User: The target is a GHKL domain-containing protein from Dorea longicatena.

Target sequence: MQIQVDEKLDFKCSYMKDVIRILGIFIDNAIEETRNMENGYIIIVAMNTEQGCLFSVTNNYKTKPELALMQQRGYTTKGENRGMGLYWAEELIKKNEIIHNMDITDTEVVQEIEIIKK

Starting nanobody, numbered sequentially along its chain: EVQLVESGGGLVQAGGSLRLFCAASGFTFIYTTMAWLRQAPGKRREWVALISITGVTKYADSVKDRFTISRDNAKNTVSLQMNSLKPEDTAIYFCARRLPLRGFLWGQGTQVTVSS

Predicted structure:
């Protein structure tokens, strides 16, 4: 796991608790995807932008993820208070009007959120 | 290969409306935040409107309440409805996809000219 944070990362928002929960879900999914891989890796980036802050979680994969299915309600929810699933991350993203971006390449999946200052 | 093809530009009188269209291919559209950028003569390319994968929209202050971005995930298209157009809206308008870590990749653009 590699973590890259801007030297002077500075941001405040009223919903930071939700941001941390979203990032936790992205990281948990990245761990689930990579823990059975011989060459699994996770890269976490946090950086300032002109408009606010951006957080990115990247992992490689063995089998290409079905991200559309992972975003569906019942498909990403497992057990009672266990795991937060991408469904819950999306609900928090929508609630706080956070910008969410994803990308899938032949080798990596990226989960990215941006918080825009008002 | 990624392709973003804009259409719907043209000449319109001030106060009029135009709707721009963008056809996207070569990437997973439903996972990608999409945007419209514009570049007026002698000015930097600027961000105009953005629509995320969850449907969250953001607008530049100069176009807020006049422009509406929308997307059609079944057809891989993005639209920009532009109402109450002003001469200041004259620019080349670019469809763009968000790249990881704060980048955009944009198309060839379509000219919008608003006459007074």

Reply: All structures and binding outcomes here are computed predictions, with nothing measured in an experiment.

User: With the starting nanobody as the template, what does T32L/R102Y do?

Reply: T32 in CDR1 only grazes target N101 and M102, while R102 in CDR3 rests against target T49. The pair ranks worse. The variant cannot be placed reliably on the target, so its contacts offer no explanation, and neither replacement can be blamed alone.

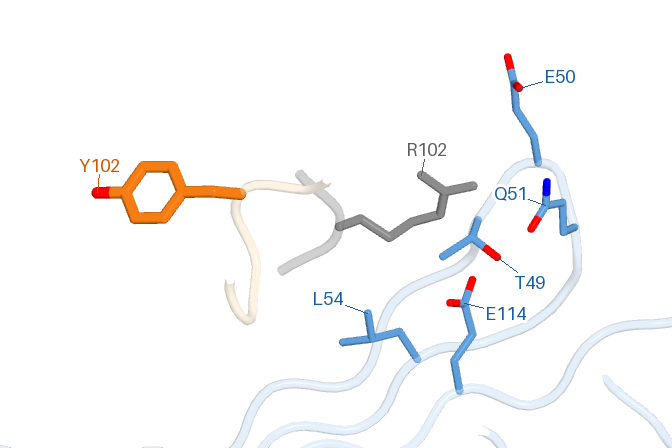
R102Y is overlaid on the earlier pose near target T49, Q51 and L54, with the old side chain gray, the new one orange and target residues blue. Only one of the repeated predictions is pictured each time, with dashes for its possible hydrogen bonds; the discussion ignores those that don't recur across predictions.

User: What about T33V?

Reply: T33 in CDR1 hydrogen-bonds to the backbone of target H100. It also touches target N101 and bonds to it through its own backbone. Valine ranks worse, with no dependable pose. It has nearly threonine's shape but no hydroxyl, which suggests that the bond to H100 matters.

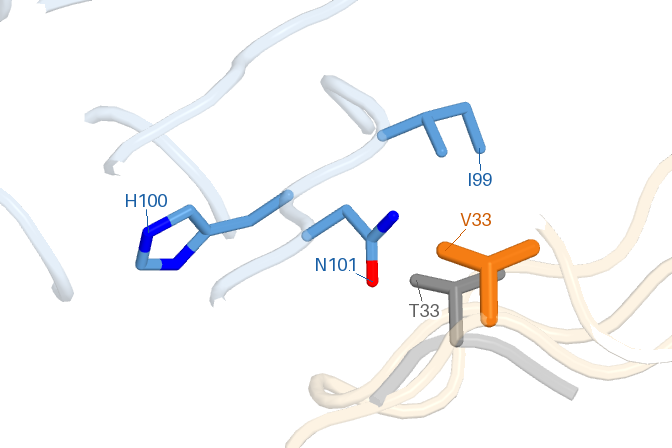
T33V is shown beside target I99, H100 and N101.

User: How does T28I/V56I fare?

Reply: T28 in CDR1 has no lasting contact with the target, and V56 in CDR2 leans on target loop residue E97. The ranking is about the same. Binder I28 still finds no steady partner, while I56 extends its reach to target I98 and I99, apparently to little effect.

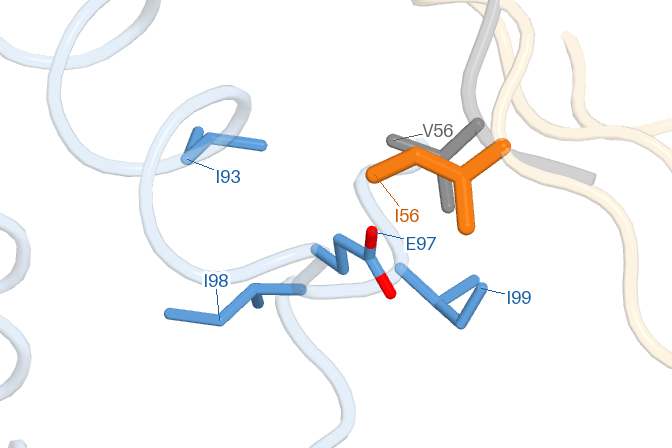
V56I is shown with target I93, E97, I98 and I99.

User: And T32V/T33S?

Reply: Binder T32 brushes target N101 and M102, and T33 bonds to H100 and N101. This variant ranks about level with the template. V32 remains marginal, and S33 keeps both hydrogen bonds while giving up the packing against N101. Set beside T33V, this suggests that position 33 needs its hydroxyl more than its methyl group.

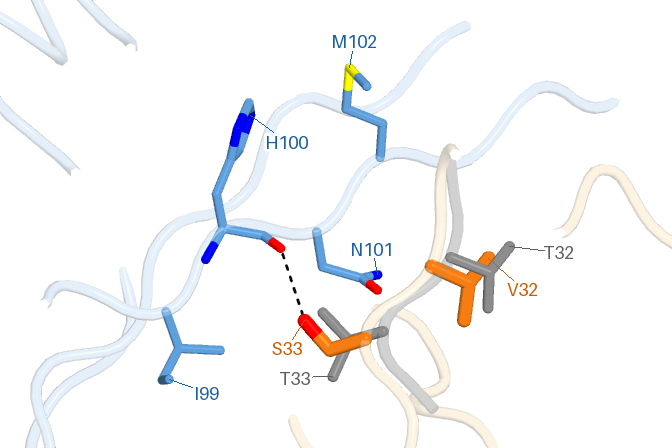
T32V/T33S is shown along target I99 through M102.

User: What happens with R97E/L101Y?

Reply: In CDR3, R97 forms a salt bridge with target D103, while L101 touches target V45 and bonds through its backbone to E112. The combination ranks worse, and its placement is uncertain. A glutamate might be repelled by D103, or tyrosine might fit poorly, but this trial cannot separate the two.

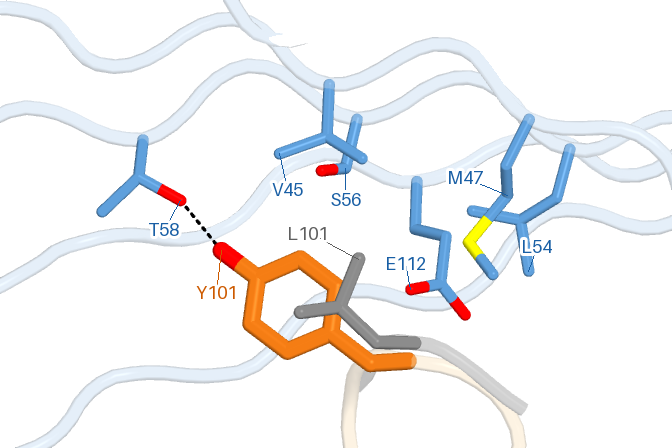
L101Y is shown among target V45, M47, S56, T58 and E112.

User: What does V56I do by itself?

Reply: The template is still the starting design, with V56 against target E97. The ranking hardly moves. Isoleucine touches both E97 and I99 on the target, so there seems to be room for an extra carbon but no reward for it.

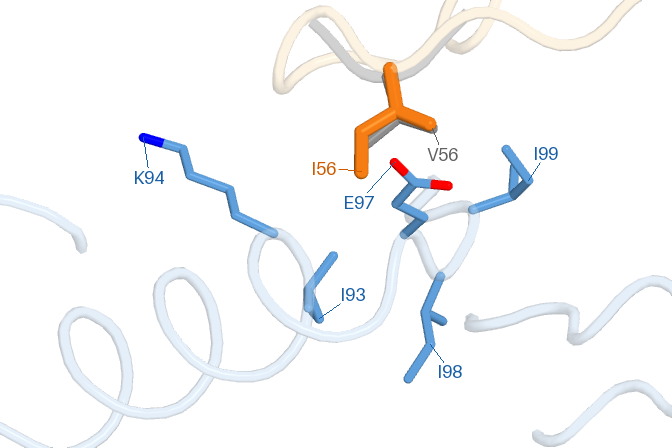
V56I is shown near target I93, K94, E97 and I99.

User: How about I53V/L99S?

Reply: I53 in CDR2 lies against target strand residues H100 and M102, while L99 in CDR3 just skims target N101 and E112. The pair ranks far worse and yields no reliable pose. Shortening I53 may remove useful packing, and L99 may help shape CDR3, though neither effect is isolated.

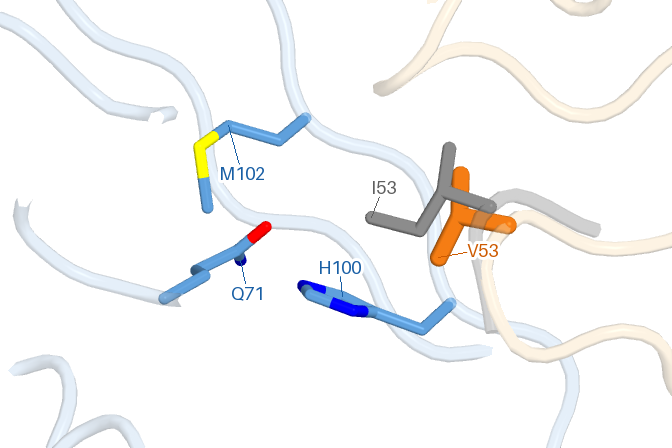
I53V is shown with target Q71, H100 and M102.

User: What comes of L50V?

Reply: L50 in CDR2 sits against target I99. Valine ranks about the same. It keeps that contact, so a shorter hydrophobic side chain appears sufficient. Elsewhere, binder R98 gains a salt bridge with target E112. The template is unchanged.

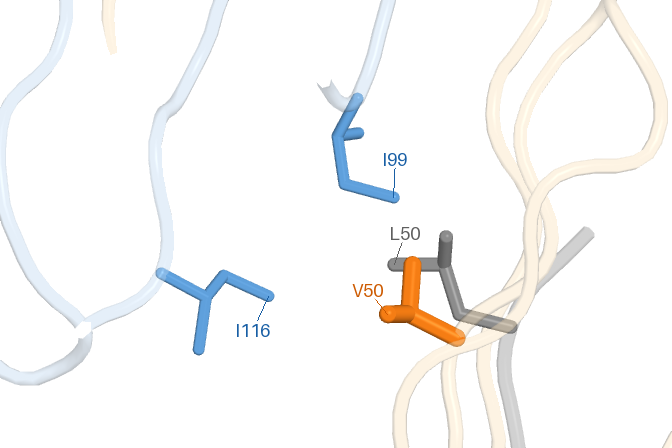
L50V is shown next to target I99 and I116.

User: What about T54D?

Reply: T54 in CDR2 meets a target helix at E90, I93 and K94. Aspartate ranks better, and T54D enters the template. D54 keeps contact with K94 and adds a hydrogen bond to target H100. That bond, perhaps with the lysine's nearby positive charge, may outweigh the cost of sitting close to the negatively charged E90.

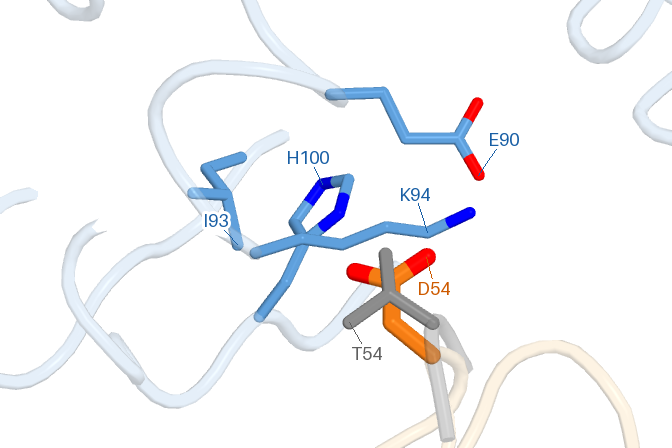
T54D is shown with target E90, I93, K94 and H100.

User: How does T33V behave on this template?

Reply: Here T33 touches target I99 and N101 and retains its bonds to H100 and N101. Valine again ranks worse. This time there is a pose to read: V33 keeps the packing and the backbone bond to N101 but loses the bond to H100, which again points to the hydroxyl. Binder R98 also gains a backbone bond to N101, and binder R102 loses contact with target M47.

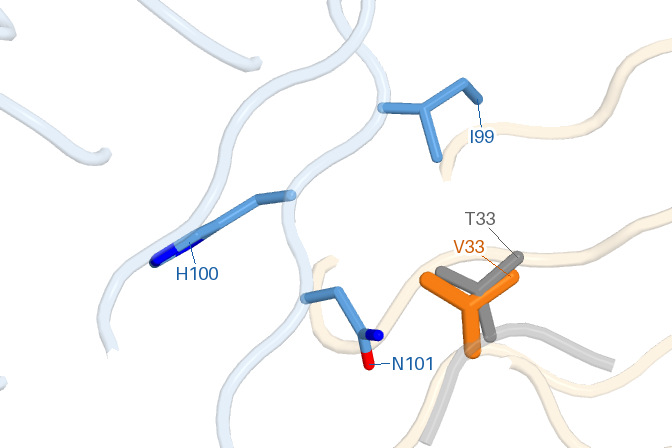
T33V is shown against target I99, H100 and N101.

User: And S52I?

Reply: S52 in CDR2 nestles against target I99. With isoleucine the design ranks far worse, and no trustworthy pose emerges. A hydrophobic neighbor does not guarantee room for a larger hydrophobic group, and this branched side chain may crowd the interface or distort the loop.

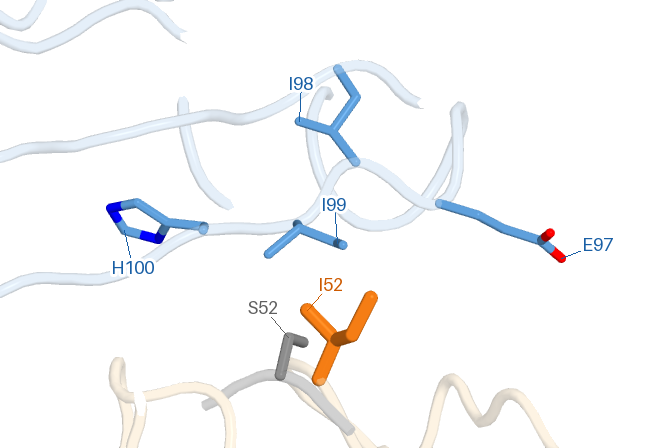
S52I is shown alongside target E97 through H100.

User: What does R102N do?

Reply: In the current template, binder R102 lies against target M47. Asparagine ranks better, so the template now carries T54D/R102N. N102 touches target M47 and T49. Binder R97 also recovers its salt bridge with target D103, and R98 gains a backbone bond to target N101. A shorter, neutral side chain may let CDR3 settle more comfortably.

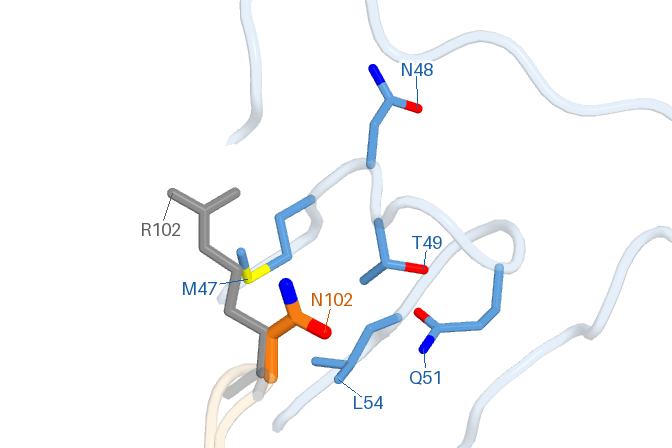
R102N is shown near target M47, T49, Q51 and L54.

User: How does R98N fare?

Reply: R98 in CDR3 forms a salt bridge with target E114, and it meets target N101 through packing and a backbone bond. The replacement ranks far worse, leaving the pose unresolved. Asparagine lacks both arginine's reach and its charge, so losing the salt bridge is a plausible cause.

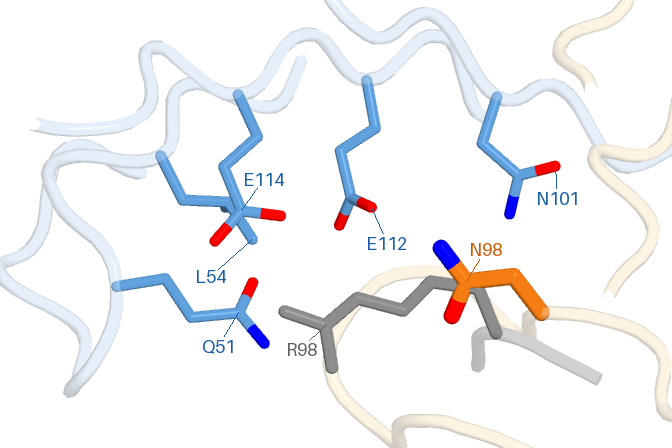
R98N is shown with target Q51, N101, E112 and E114.

User: What about R98L?

Reply: This replaces the same arginine, with its links to target N101 and E114. Leucine also ranks far worse. It preserves both interactions with N101 but cannot pair with E114. Other contacts shift too: binder S52 and V56 leave target I99, and K58 leaves I116, while binder L50, D54 and N102 pick up target I99, H100 and L54, respectively. Both trials at position 98 suggest that its long, positive side chain is important.

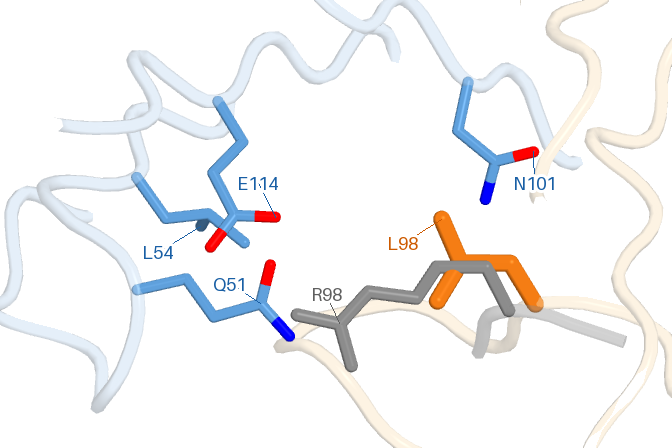
R98L is shown with target Q51, L54, N101 and E114.

User: What happens with T32Q/L101Y?

Reply: Binder T32 lightly touches target N101 and M102. Binder L101 rests on target V45 and M47, with a backbone bond to E112. Together the replacements rank worse. Q32 bonds to target D103 and the M102 backbone. Y101 keeps V45 and E112, trades M47 for target S56, and bonds to target T58.

The new hydrogen bonds may not repay the cost of stripping water from polar groups and losing the M47 contact. Both variants containing L101Y rank worse, but each has a second replacement.

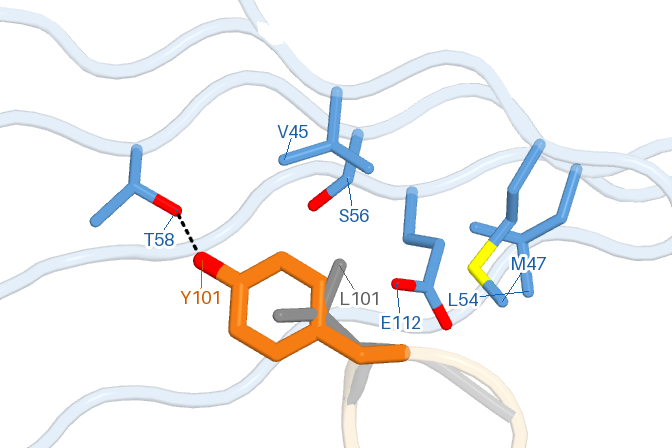
L101Y is shown beside target V45, M47, S56, T58 and E112.

User: And D54E/N102G?

Reply: Binder D54 touches target K94 and sits near E90, though in this template it lacks the bond to H100. Binder N102 contacts target M47 and T49. The pair ranks better and becomes the template.

E54 lies against target E90, K94 and H100 and restores the H100 bond, despite the like charge of E90. G102 only brushes target T49 and L54. Binder framework residue W47 and CDR2 residue L50 now reach target I116, and R98 bonds to target Q51, while R97 loses its salt bridge. Glutamate's reach may help, as may glycine's lack of bulk, but the credit cannot be divided.

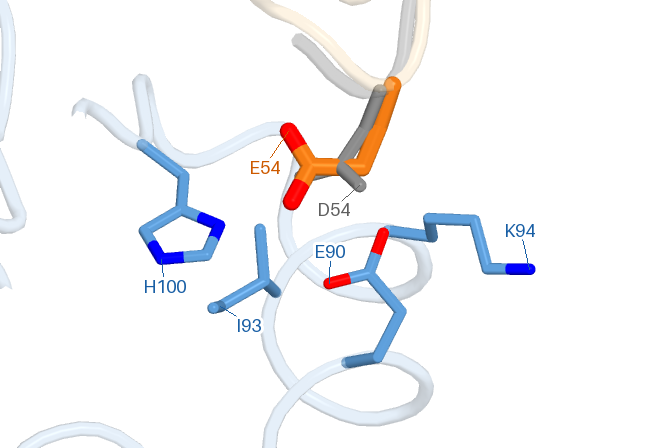
D54E is shown with target E90, I93, K94 and H100.

User: What does Y31F/V56I do?

Reply: Y31 in CDR1 contacts target L67, M102 and I104 and shares a backbone-to-backbone bond with M102. Binder V56 touches target E97 and I99. The variant ranks about the same, so the template stays.

F31 keeps the M102 and I104 interactions and exchanges L67 for target E66, L69 and M70, while I56 adds target I93. Binder T28 bonds to target E66, and R97 pairs with D103 again. The ring at position 31 seems to matter more than its hydroxyl, and added contacts do not necessarily improve predicted binding.

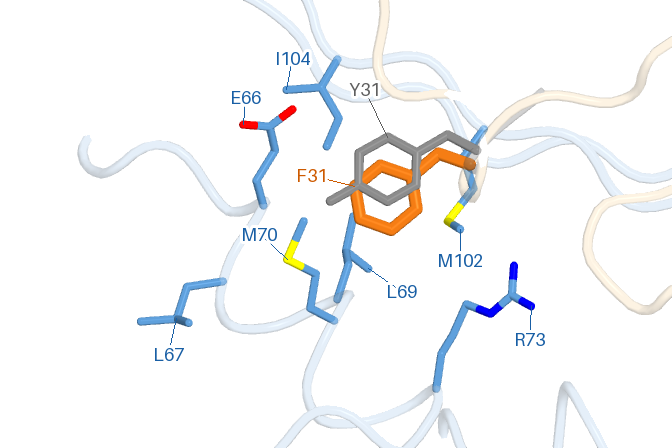
Y31F is shown among target E66, L67, L69, M70, M102 and I104.

User: Which design ranks best overall, and what does this target want from a binder?

Reply: The best carries T54E/R102G relative to the start, reached by way of T54D and R102N. It ranks far better than the starting nanobody, and its interface is predicted with confidence.

Final sequence: EVQLVESGGGLVQAGGSLRLFCAASGFTFIYTTMAWLRQAPGKRREWVALISIEGVTKYADSVKDRFTISRDNAKNTVSLQMNSLKPEDTAIYFCARRLPLGGFLWGQGTQVTVSS

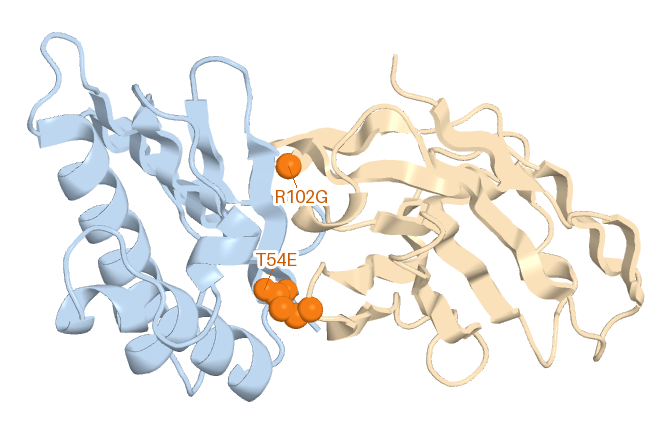
The whole final complex is shown with the target pale blue, the binder pale orange and the side chains that differ from the start as orange spheres.

The predictions favor a binder that hydrogen-bonds along the target strand at H100, N101 and M102, using binder positions 31, 33 and 98. Position 31 appears to accept tyrosine or phenylalanine, position 33 prefers a small side chain with a hydroxyl, and position 98 prefers arginine, which reaches target E114. Around these, the favored design keeps hydrophobic I53 against target H100 and M102, and L101 against target V45 and M47.

The predicted gains come with an acidic residue at binder position 54, within reach of target H100 and K94, and a small, neutral one at 102. Modest hydrophobic swaps at 50 and 56 make little difference. The predictions argue against removing the hydroxyl at 33, putting a bulky residue like isoleucine at 52, or giving up the arginine at 98. I53V, L99S, R97E, L101Y, R102Y, T32L and T32Q also call for caution, though the evidence against them comes only from paired replacements.